# Side-chain replacements in a minibinder against an SsgA family regulator

The target was an SsgA family sporulation and cell division regulator from Nakamurella. The binding site spanned helices, strands and loops, and mixed hydrophobic side chains with many acidic ones.

Target sequence: MTPQPVTAQRHRTVVATTVMTLVTDGGDVPVDADLQFHTRDPFAVRMVFSIPGAAGVEWVFGRQLLVDGVDRPAGTGDVQLFPCEDVVILELDSPAGRARLLADRSAMTAFVRDTLDAVELGAEDVYFDIDREIDRLLAESLPGTALS

Starting sequence of the 88-residue helical binder: MSLIEEFIEEWAEKTKEAIDDFAERTGPDTSESREVARKLIEAQRRGDREAVREVLLYALRSRNGFLALLMRYILEAAREIQRRLRAR

Predicted starting complex, target first:
Amino acid sequence: MTPQPVTAQRHRTVVATTVMTLVTDGGDVPVDADLQFHTRDPFAVRMVFSIPGAAGVEWVFGRQLLVDGVDRPAGTGDVQLFPCEDVVILELDSPAGRARLLADRSAMTAFVRDTLDAVELGAEDVYFDIDREIDRLLAESLPGTALS
Amino acid sequence: MSLIEEFIEEWAEKTKEAIDDFAERTGPDTSESREVARKLIEAQRRGDREAVREVLLYALRSRNGFLALLMRYILEAAREIQRRLRAR
């Protein structure tokens, strides 16, 4: 029996590009943002922020946070979203500091819609085998030593 | 100590350090992440499949970005441990 490659048959990627405004004390700086959703990790979205001539910085956070955040304030941790009229304010916190970005709300909403067209909310288990992940976490040879 | 045991211990320590570093930068808002980690550890020790499922789904769907990221790190560590055990 030869297993089928899961990635070749079942996985899709949703991408969008947009320009955001990074708000600084010295003024506003345009930042390129690549937005990515991969059905291999259907609970998450990825954003890669870059300035010409520099390597991008990737942020990963829950898709549900973005789904909520285009319509209402969302986030209780390192990523907070505040929609305001035609922009969404992104506040990102890290050990290196806080960043505030302004994103076009319609662009963010379109990306969210495209991810929902790819995978409905609640249908993530088509692409993510939660029972197998639970089996790994409960394996007698693994869980007790991993976090103690 | 085997290489697998060293990996598990190092990963657990790095996870704890990541939570602590985040707490230093963002203040006391890491209480949710610490509570979820504790619940997961307790559920694993009991072998309580339904408790693990509940914690996992809660974290993966969380609007707390760090919690969602932390859970992904935990899942990847478990996958890596399994890969190393199967390679023996």

The structures and effects on binding described here were computed rather than measured, and are best read as plausible estimates. Each variant was compared with its parent, the best design up to that point.

## p.Ala68Phe

The replacement p.Ala68Phe was predicted to boost binding greatly. In binder helix 4, alanine had only grazed target Gly62, whereas phenylalanine lay against target Phe43, Ala44, Phe61 and Gly62. The ring probably filled an underused hydrophobic patch. The binder also shifted, and its Arg61 gained a salt bridge to target Glu124, although some hydrogen bonds elsewhere were lost. This variant became the parent.

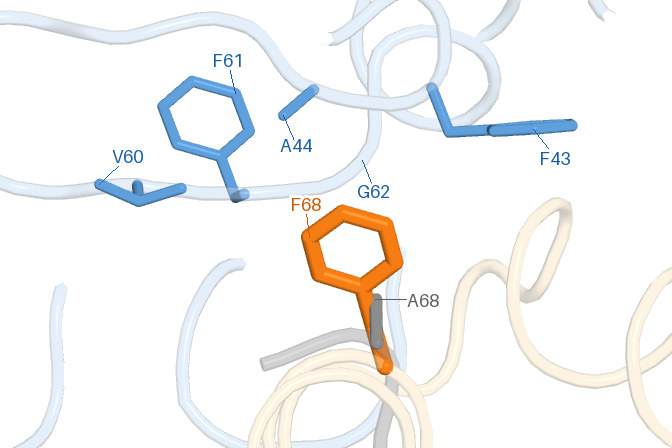
Binder p.Ala68Phe beside target Phe43, Ala44, Phe61 and Gly62, with the old side chain gray, the new one orange and target residues blue. In every panel, a dashed line is a polar contact in that particular model; a bond that most other predictions lack is treated as absent in the text.

## p.Leu60Pro/p.Asn64Ser/p.Arg86Met

With p.Leu60Pro/p.Asn64Ser/p.Arg86Met, predicted affinity was far lower. Binder position 60 still touched target Phe43, and loop position 64 remained peripheral. Binder Met86 met target Leu142 but lacked the arginine's hydrogen bond to the target Ser141 backbone. Proline may have distorted helix 3, although its effect was not isolated.

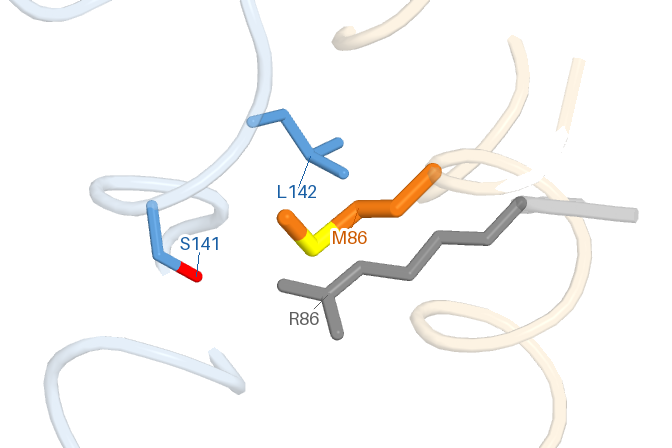
Binder p.Arg86Met with target Ser141 and Leu142.

## p.Ile4Arg

The modelled interface improved with p.Ile4Arg, in binder helix 1. Arginine kept the isoleucine's contact with target Ala139, reached target Thr145 and hydrogen-bonded to the target Leu138 backbone. A long hydrogen-bond donor plausibly suited the end of this target helix, where backbone carbonyls tend to be exposed. The replacement was carried forward.

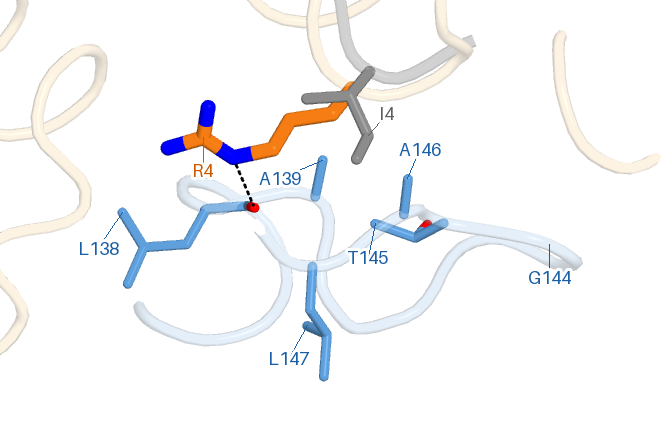
Binder p.Ile4Arg with target Leu138, Ala139 and Thr145.

## p.Phe7Ile

The helix 1 replacement p.Phe7Ile was computed to be unfavorable. Binder Phe7 had spanned target Arg136, Leu137, Ala139 and Leu142, of which isoleucine reached only Leu142. The smaller, branched side chain apparently could not cover the same surface.

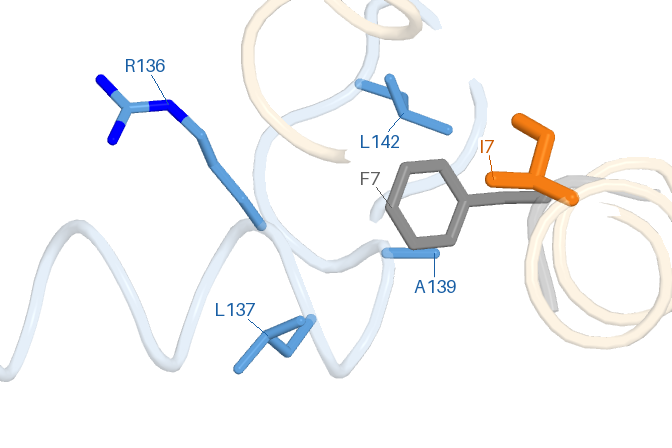
Binder p.Phe7Ile with target Arg136, Leu137, Ala139 and Leu142.

## p.Gln82Tyr

Predicted affinity was essentially unchanged by p.Gln82Tyr. In binder helix 4, glutamine had touched and hydrogen-bonded to target Arg136. Tyrosine gave up that bond but extended the contact to target Ser141 and Leu142, while binder Arg86 lost its hold on Ser141. Gains and losses may have cancelled, and the parent was retained.

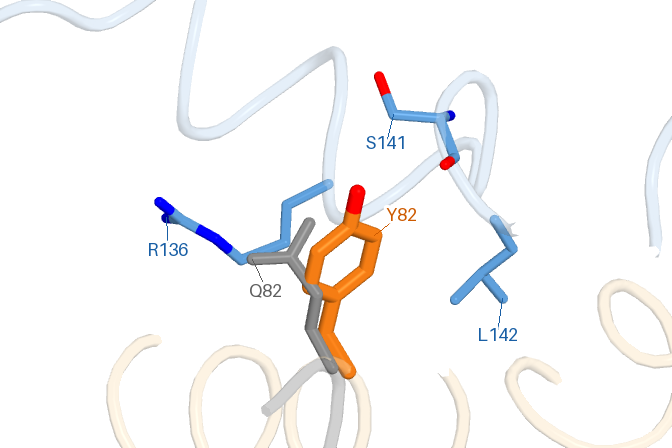
Binder p.Gln82Tyr with target Arg136, Ser141 and Leu142.

## p.Arg4Tyr/p.Arg49Lys/p.Ala78Ser

Together, p.Arg4Tyr/p.Arg49Lys/p.Ala78Ser were predicted to destabilize the complex severely. Binder Tyr4 lacked the hydrogen bond to the target Leu138 backbone. In helix 3, binder Arg49 had formed salt bridges with target Asp131, Asp135 and Glu140 and bonded to the Asp131 backbone; of these polar links, lysine kept only the bridge to Asp135. Binder Ser78 merely brushed target Arg136, against which alanine had rested. The lost hydrogen bonds may have mattered, but no single replacement could be blamed.

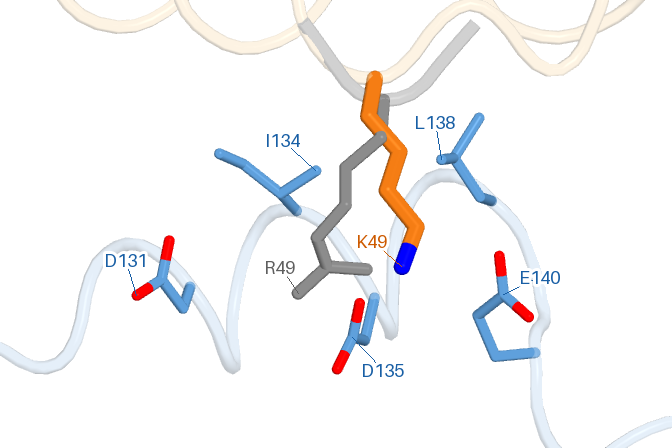
Binder p.Arg49Lys with target Asp131, Ile134, Asp135, Leu138 and Glu140.

## p.Leu69Arg

The replacement p.Leu69Arg was computed to be neutral and was not adopted. Leucine, in binder helix 4, had scarcely reached target Val60 and Asp78. Arginine bonded to the Val60 backbone and formed a salt bridge with Asp78. The cost of desolvating and ordering a flexible, charged side chain may have offset these additions.

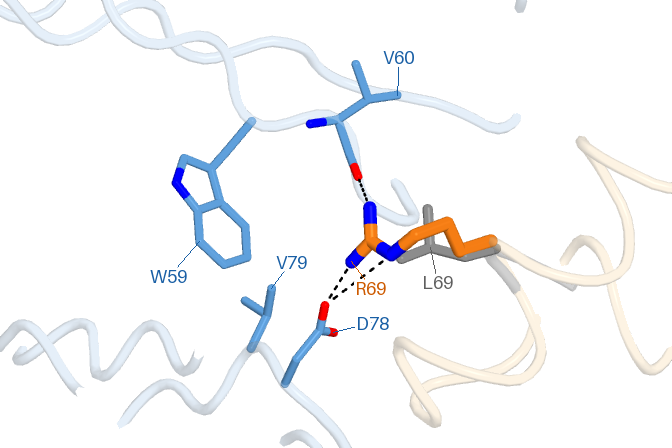
Binder p.Leu69Arg with target Val60 and Asp78.

## p.Leu3Ile/p.Val52Glu/p.Arg72Tyr

The modelled interface deteriorated sharply with p.Leu3Ile/p.Val52Glu/p.Arg72Tyr. In the parent, binder Leu3 lay near target Leu142 and Pro143, binder Val52 touched target Ile134, and binder Arg72 paired with target Asp41. The variant could not be placed reliably on the target, so its contacts were unknown. A carboxylate facing a hydrophobic surface and the removal of a salt bridge were both plausible causes.

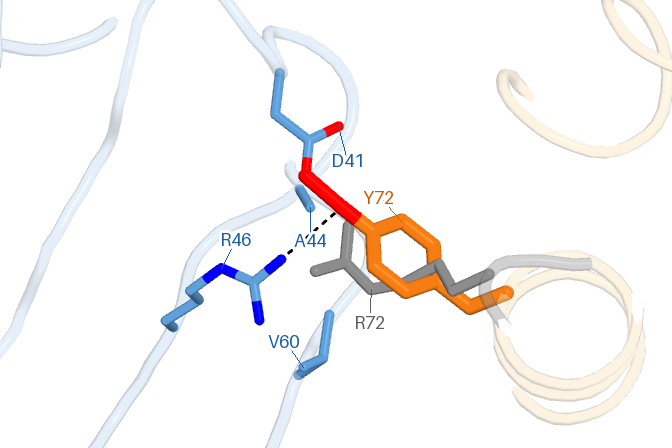
Binder p.Arg72Tyr with target Asp41, Ala44, Arg46 and Val60.

## p.Ile8Phe/p.Arg49Phe/p.Arg63Ser

The combination p.Ile8Phe/p.Arg49Phe/p.Arg63Ser was predicted to diminish binding greatly. Binder Phe8 reached target Leu138, where isoleucine had made no lasting contact, but binder Phe49 lost all the arginine's polar links. In the loop before helix 4, binder Ser63 stayed against target Gln64 and Leu65, without the former salt bridge to target Asp68 or backbone hydrogen bond to target Thr76. The binder also moved. Stripping polar anchors from separate parts of the site probably outweighed the added hydrophobic contact.

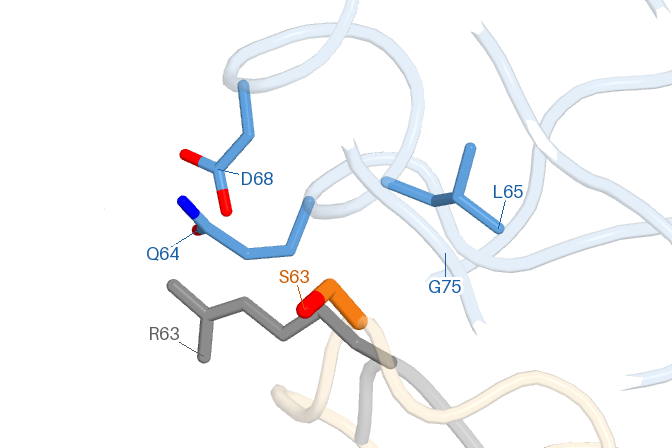
Binder p.Arg63Ser with target Gln64, Leu65 and Asp68.

## p.Arg49Tyr

With p.Arg49Tyr, predicted affinity stayed about level, and the parent was kept. Tyrosine lost the arginine's salt bridges but still lay along target Ile134 and Leu138 and hydrogen-bonded to target Asp131. Binder Arg53 gained a salt bridge with target Asp125. Charge at position 49 therefore seemed dispensable when the hydrophobic contacts and a hydrogen bond to Asp131 remained, a combination that neither lysine nor phenylalanine had provided.

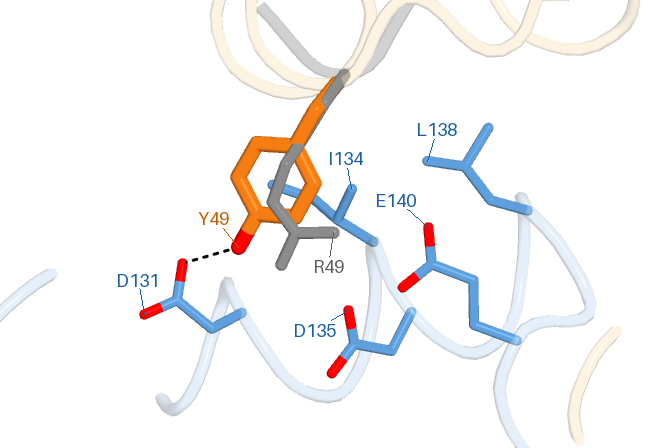
Binder p.Arg49Tyr with target Asp131, Ile134, Asp135 and Leu138.

## p.Val52Trp

In binder helix 3, p.Val52Trp was predicted to destabilize the complex. Valine had touched target Ile134, and tryptophan added target Leu137 and Leu138, while binder Leu85 parted from target Leu142. The contacts did not clearly explain the result, although the bulky ring may have crowded the facing helices.

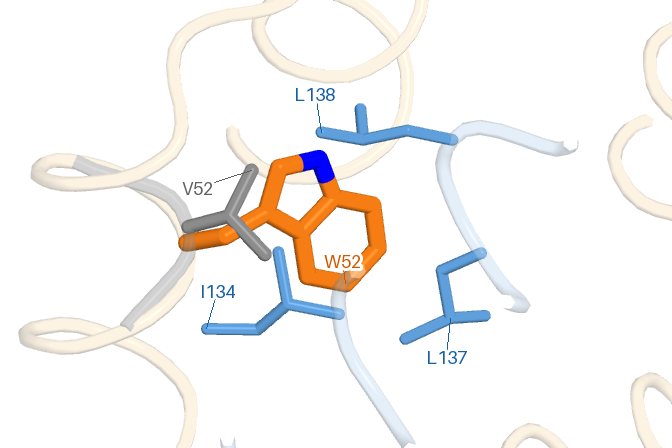
Binder p.Val52Trp with target Ile134, Leu137 and Leu138.

## p.Gln82Phe

The modelled interface neither improved nor deteriorated appreciably with p.Gln82Phe. Like tyrosine, phenylalanine contacted target Arg136, Ser141 and Leu142 at the expense of the glutamine's hydrogen bond to Arg136. Binder Arg86 again lost its bond to the Ser141 backbone. An aromatic ring here appeared to be an even trade and was not adopted.

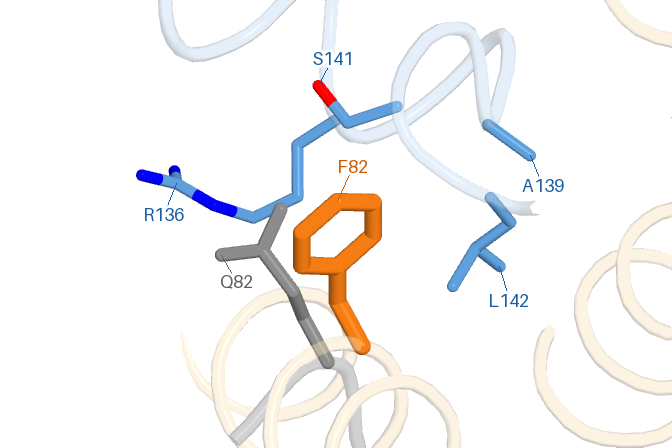
Binder p.Gln82Phe with target Arg136, Ser141 and Leu142.

## p.Phe7Leu

Predicted affinity was lower with p.Phe7Leu. Leucine retained target Ala139 and Leu142 but lost target Arg136 and Leu137. New contacts from binder Trp11 to Arg136 and Ala139 evidently did not compensate. Taken with the isoleucine variant, this suggested that position 7 needed the breadth of a ring as well as hydrophobicity.

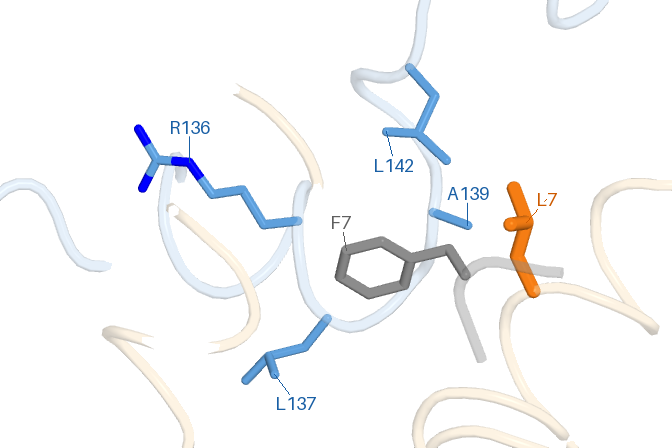
Binder p.Phe7Leu with target Arg136, Leu137, Ala139 and Leu142.

## p.Arg86Pro

Near the end of binder helix 4, p.Arg86Pro was computed to be unfavorable. Arginine had touched target Ser141 and Pro143 and bonded to the Ser141 backbone, whereas proline made no persistent contact. Proline has little reach and donates no hydrogen bond, so it probably released this target loop, and it may also have frayed the helix.

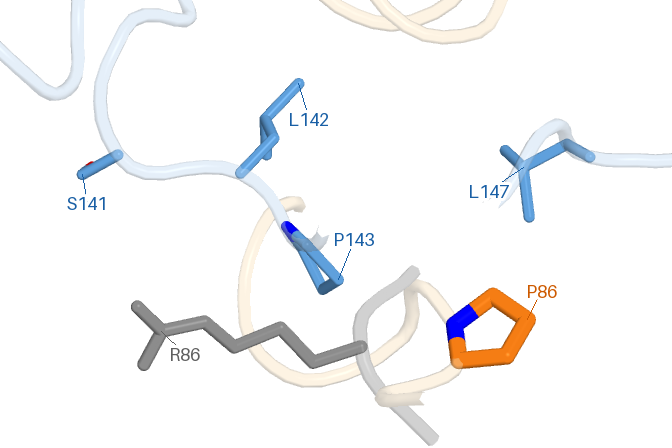
Binder p.Arg86Pro with target Ser141, Leu142 and Pro143.

## p.Arg53Tyr

The helix 3 replacement p.Arg53Tyr was predicted to leave binding much as it was. Tyrosine preserved the arginine's contacts with target Ile130 and Ile134 but not its salt bridge to target Asp131. Covering the isoleucines thus seemed more important than pairing the charge. The parent was unchanged.

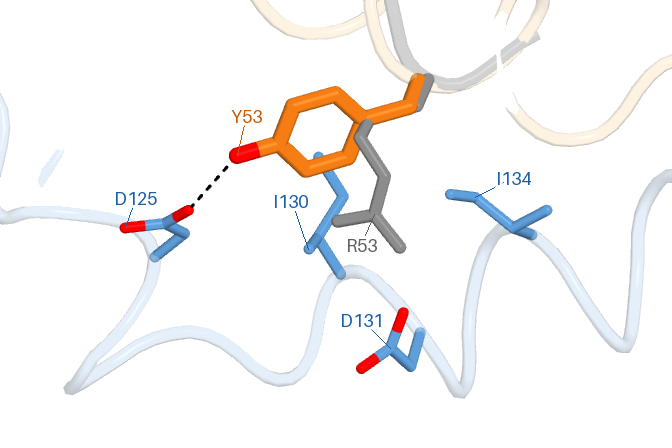
Binder p.Arg53Tyr with target Ile130, Asp131 and Ile134.

## p.Phe68Tyr

The modelled interface deteriorated with p.Phe68Tyr. The ring still met target Phe43, Ala44, Phe61 and Gly62, and the new hydroxyl bonded to target Asp41. Among the losses elsewhere, binder Leu56 left target Leu137, and binder Arg61 no longer bonded to the target Gly122 backbone. Accommodating a polar group in this largely nonpolar patch may have cost more than its hydrogen bond returned.

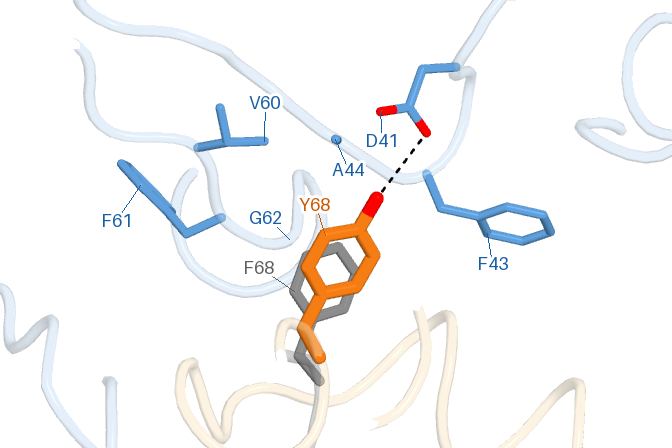
Binder p.Phe68Tyr with target Asp41, Phe43, Ala44, Phe61 and Gly62.

## p.Pro28Lys/p.Gly65Thr/p.Gln82Leu

The combination p.Pro28Lys/p.Gly65Thr/p.Gln82Leu was predicted to stabilize the complex and became the parent. In a binder loop, Lys28 formed salt bridges with target Asp78 and Asp93, where proline had no regular partner. Binder Thr65, at the start of helix 4, exchanged the glycine's backbone hydrogen bond with target Thr76 for contact with target Val79. Binder Leu82 lost the hydrogen bond to target Arg136 but lay against that residue and target Ala139 and Leu142. Both charge pairing and nonpolar contact could have contributed, and their shares could not be separated.

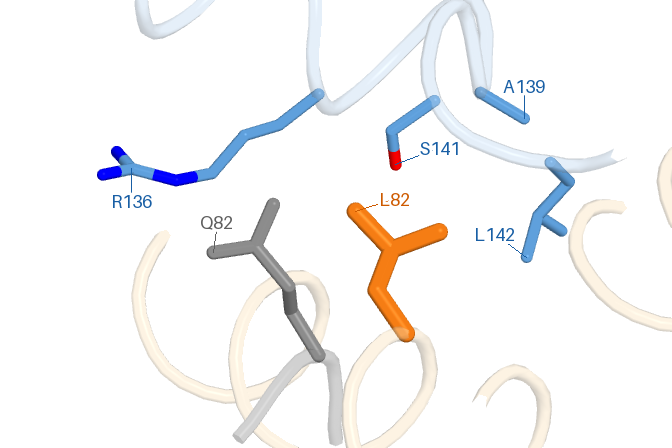
Binder p.Gln82Leu with target Arg136, Ala139 and Leu142.

## p.Lys28Asn/p.Leu60Trp/p.Arg72His

Predicted affinity was much lower with p.Lys28Asn/p.Leu60Trp/p.Arg72His. Binder Asn28 and His72 both disengaged, removing the salt bridges from position 28 to target Asp78 and Asp93 and from position 72 to target Asp41. Binder Trp60 kept the leucine's contacts with target Phe43 and Phe128 and added target Ile130 and Glu133. Lost charge pairing was a likely cause, although crowding by tryptophan could not be excluded.

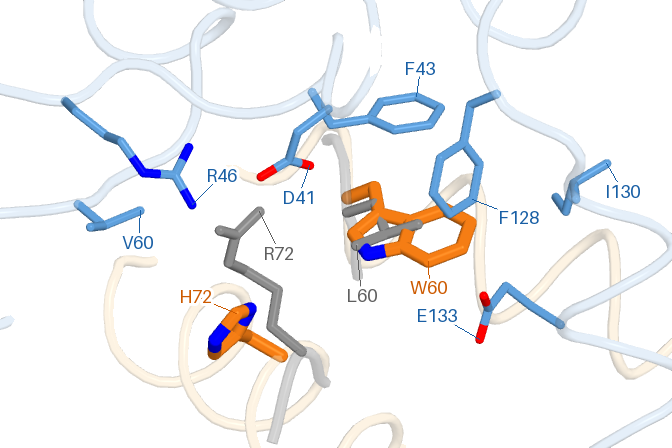
Binder p.Leu60Trp/p.Arg72His with target Asp41, Phe43, Phe128, Ile130 and Glu133.

## The final design

The best design carried p.Ile4Arg/p.Pro28Lys/p.Gly65Thr/p.Ala68Phe/p.Gln82Leu. Its interface was modelled with confidence, and its predicted affinity was far higher than that of the starting design.

Final sequence: MSLREEFIEEWAEKTKEAIDDFAERTGKDTSESREVARKLIEAQRRGDREAVREVLLYALRSRNTFLFLLMRYILEAAREILRRLRAR

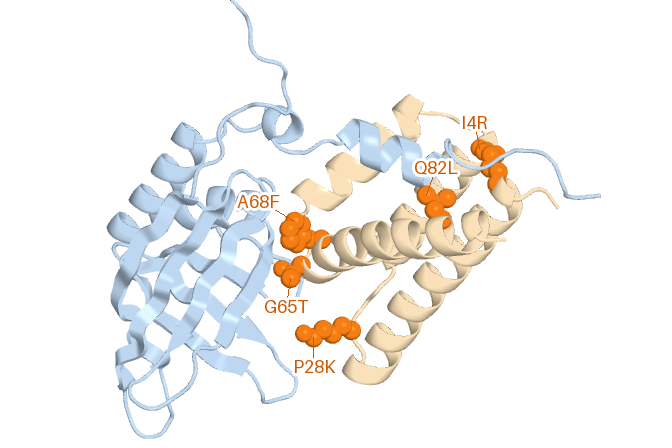
The final complex, with the target pale blue, the binder pale orange and side chains that differ from the start as orange spheres.

## What the predictions favored

The predictions favored closely fitted hydrophobic side chains. Binder Phe68, against the target patch around Phe43 and Phe61, gave the largest gain and outperformed both alanine and tyrosine. Binder Phe7, beside target Leu137 and Ala139, was preferred to leucine or isoleucine. Facing target Ile130 and Ile134, binder position 52 did better with compact valine than with tryptophan, while positions 49 and 53 each accepted arginine or tyrosine.

Around this core, the predictions favored long donors directed at the target backbone, as with binder Arg4 and Arg86. The best design also paired binder Lys28, Arg63 and Arg72 with target aspartates and carried Thr65 and Leu82, although support for these residues came only from combined replacements. Extra contacts alone, as with arginine at binder position 69 or an aromatic ring at 82, brought no predicted benefit. The changes to avoid were shrinking the key phenylalanines, adding a hydroxyl at 68 or great bulk at 52, placing proline in interface helices, and removing several polar anchors at once.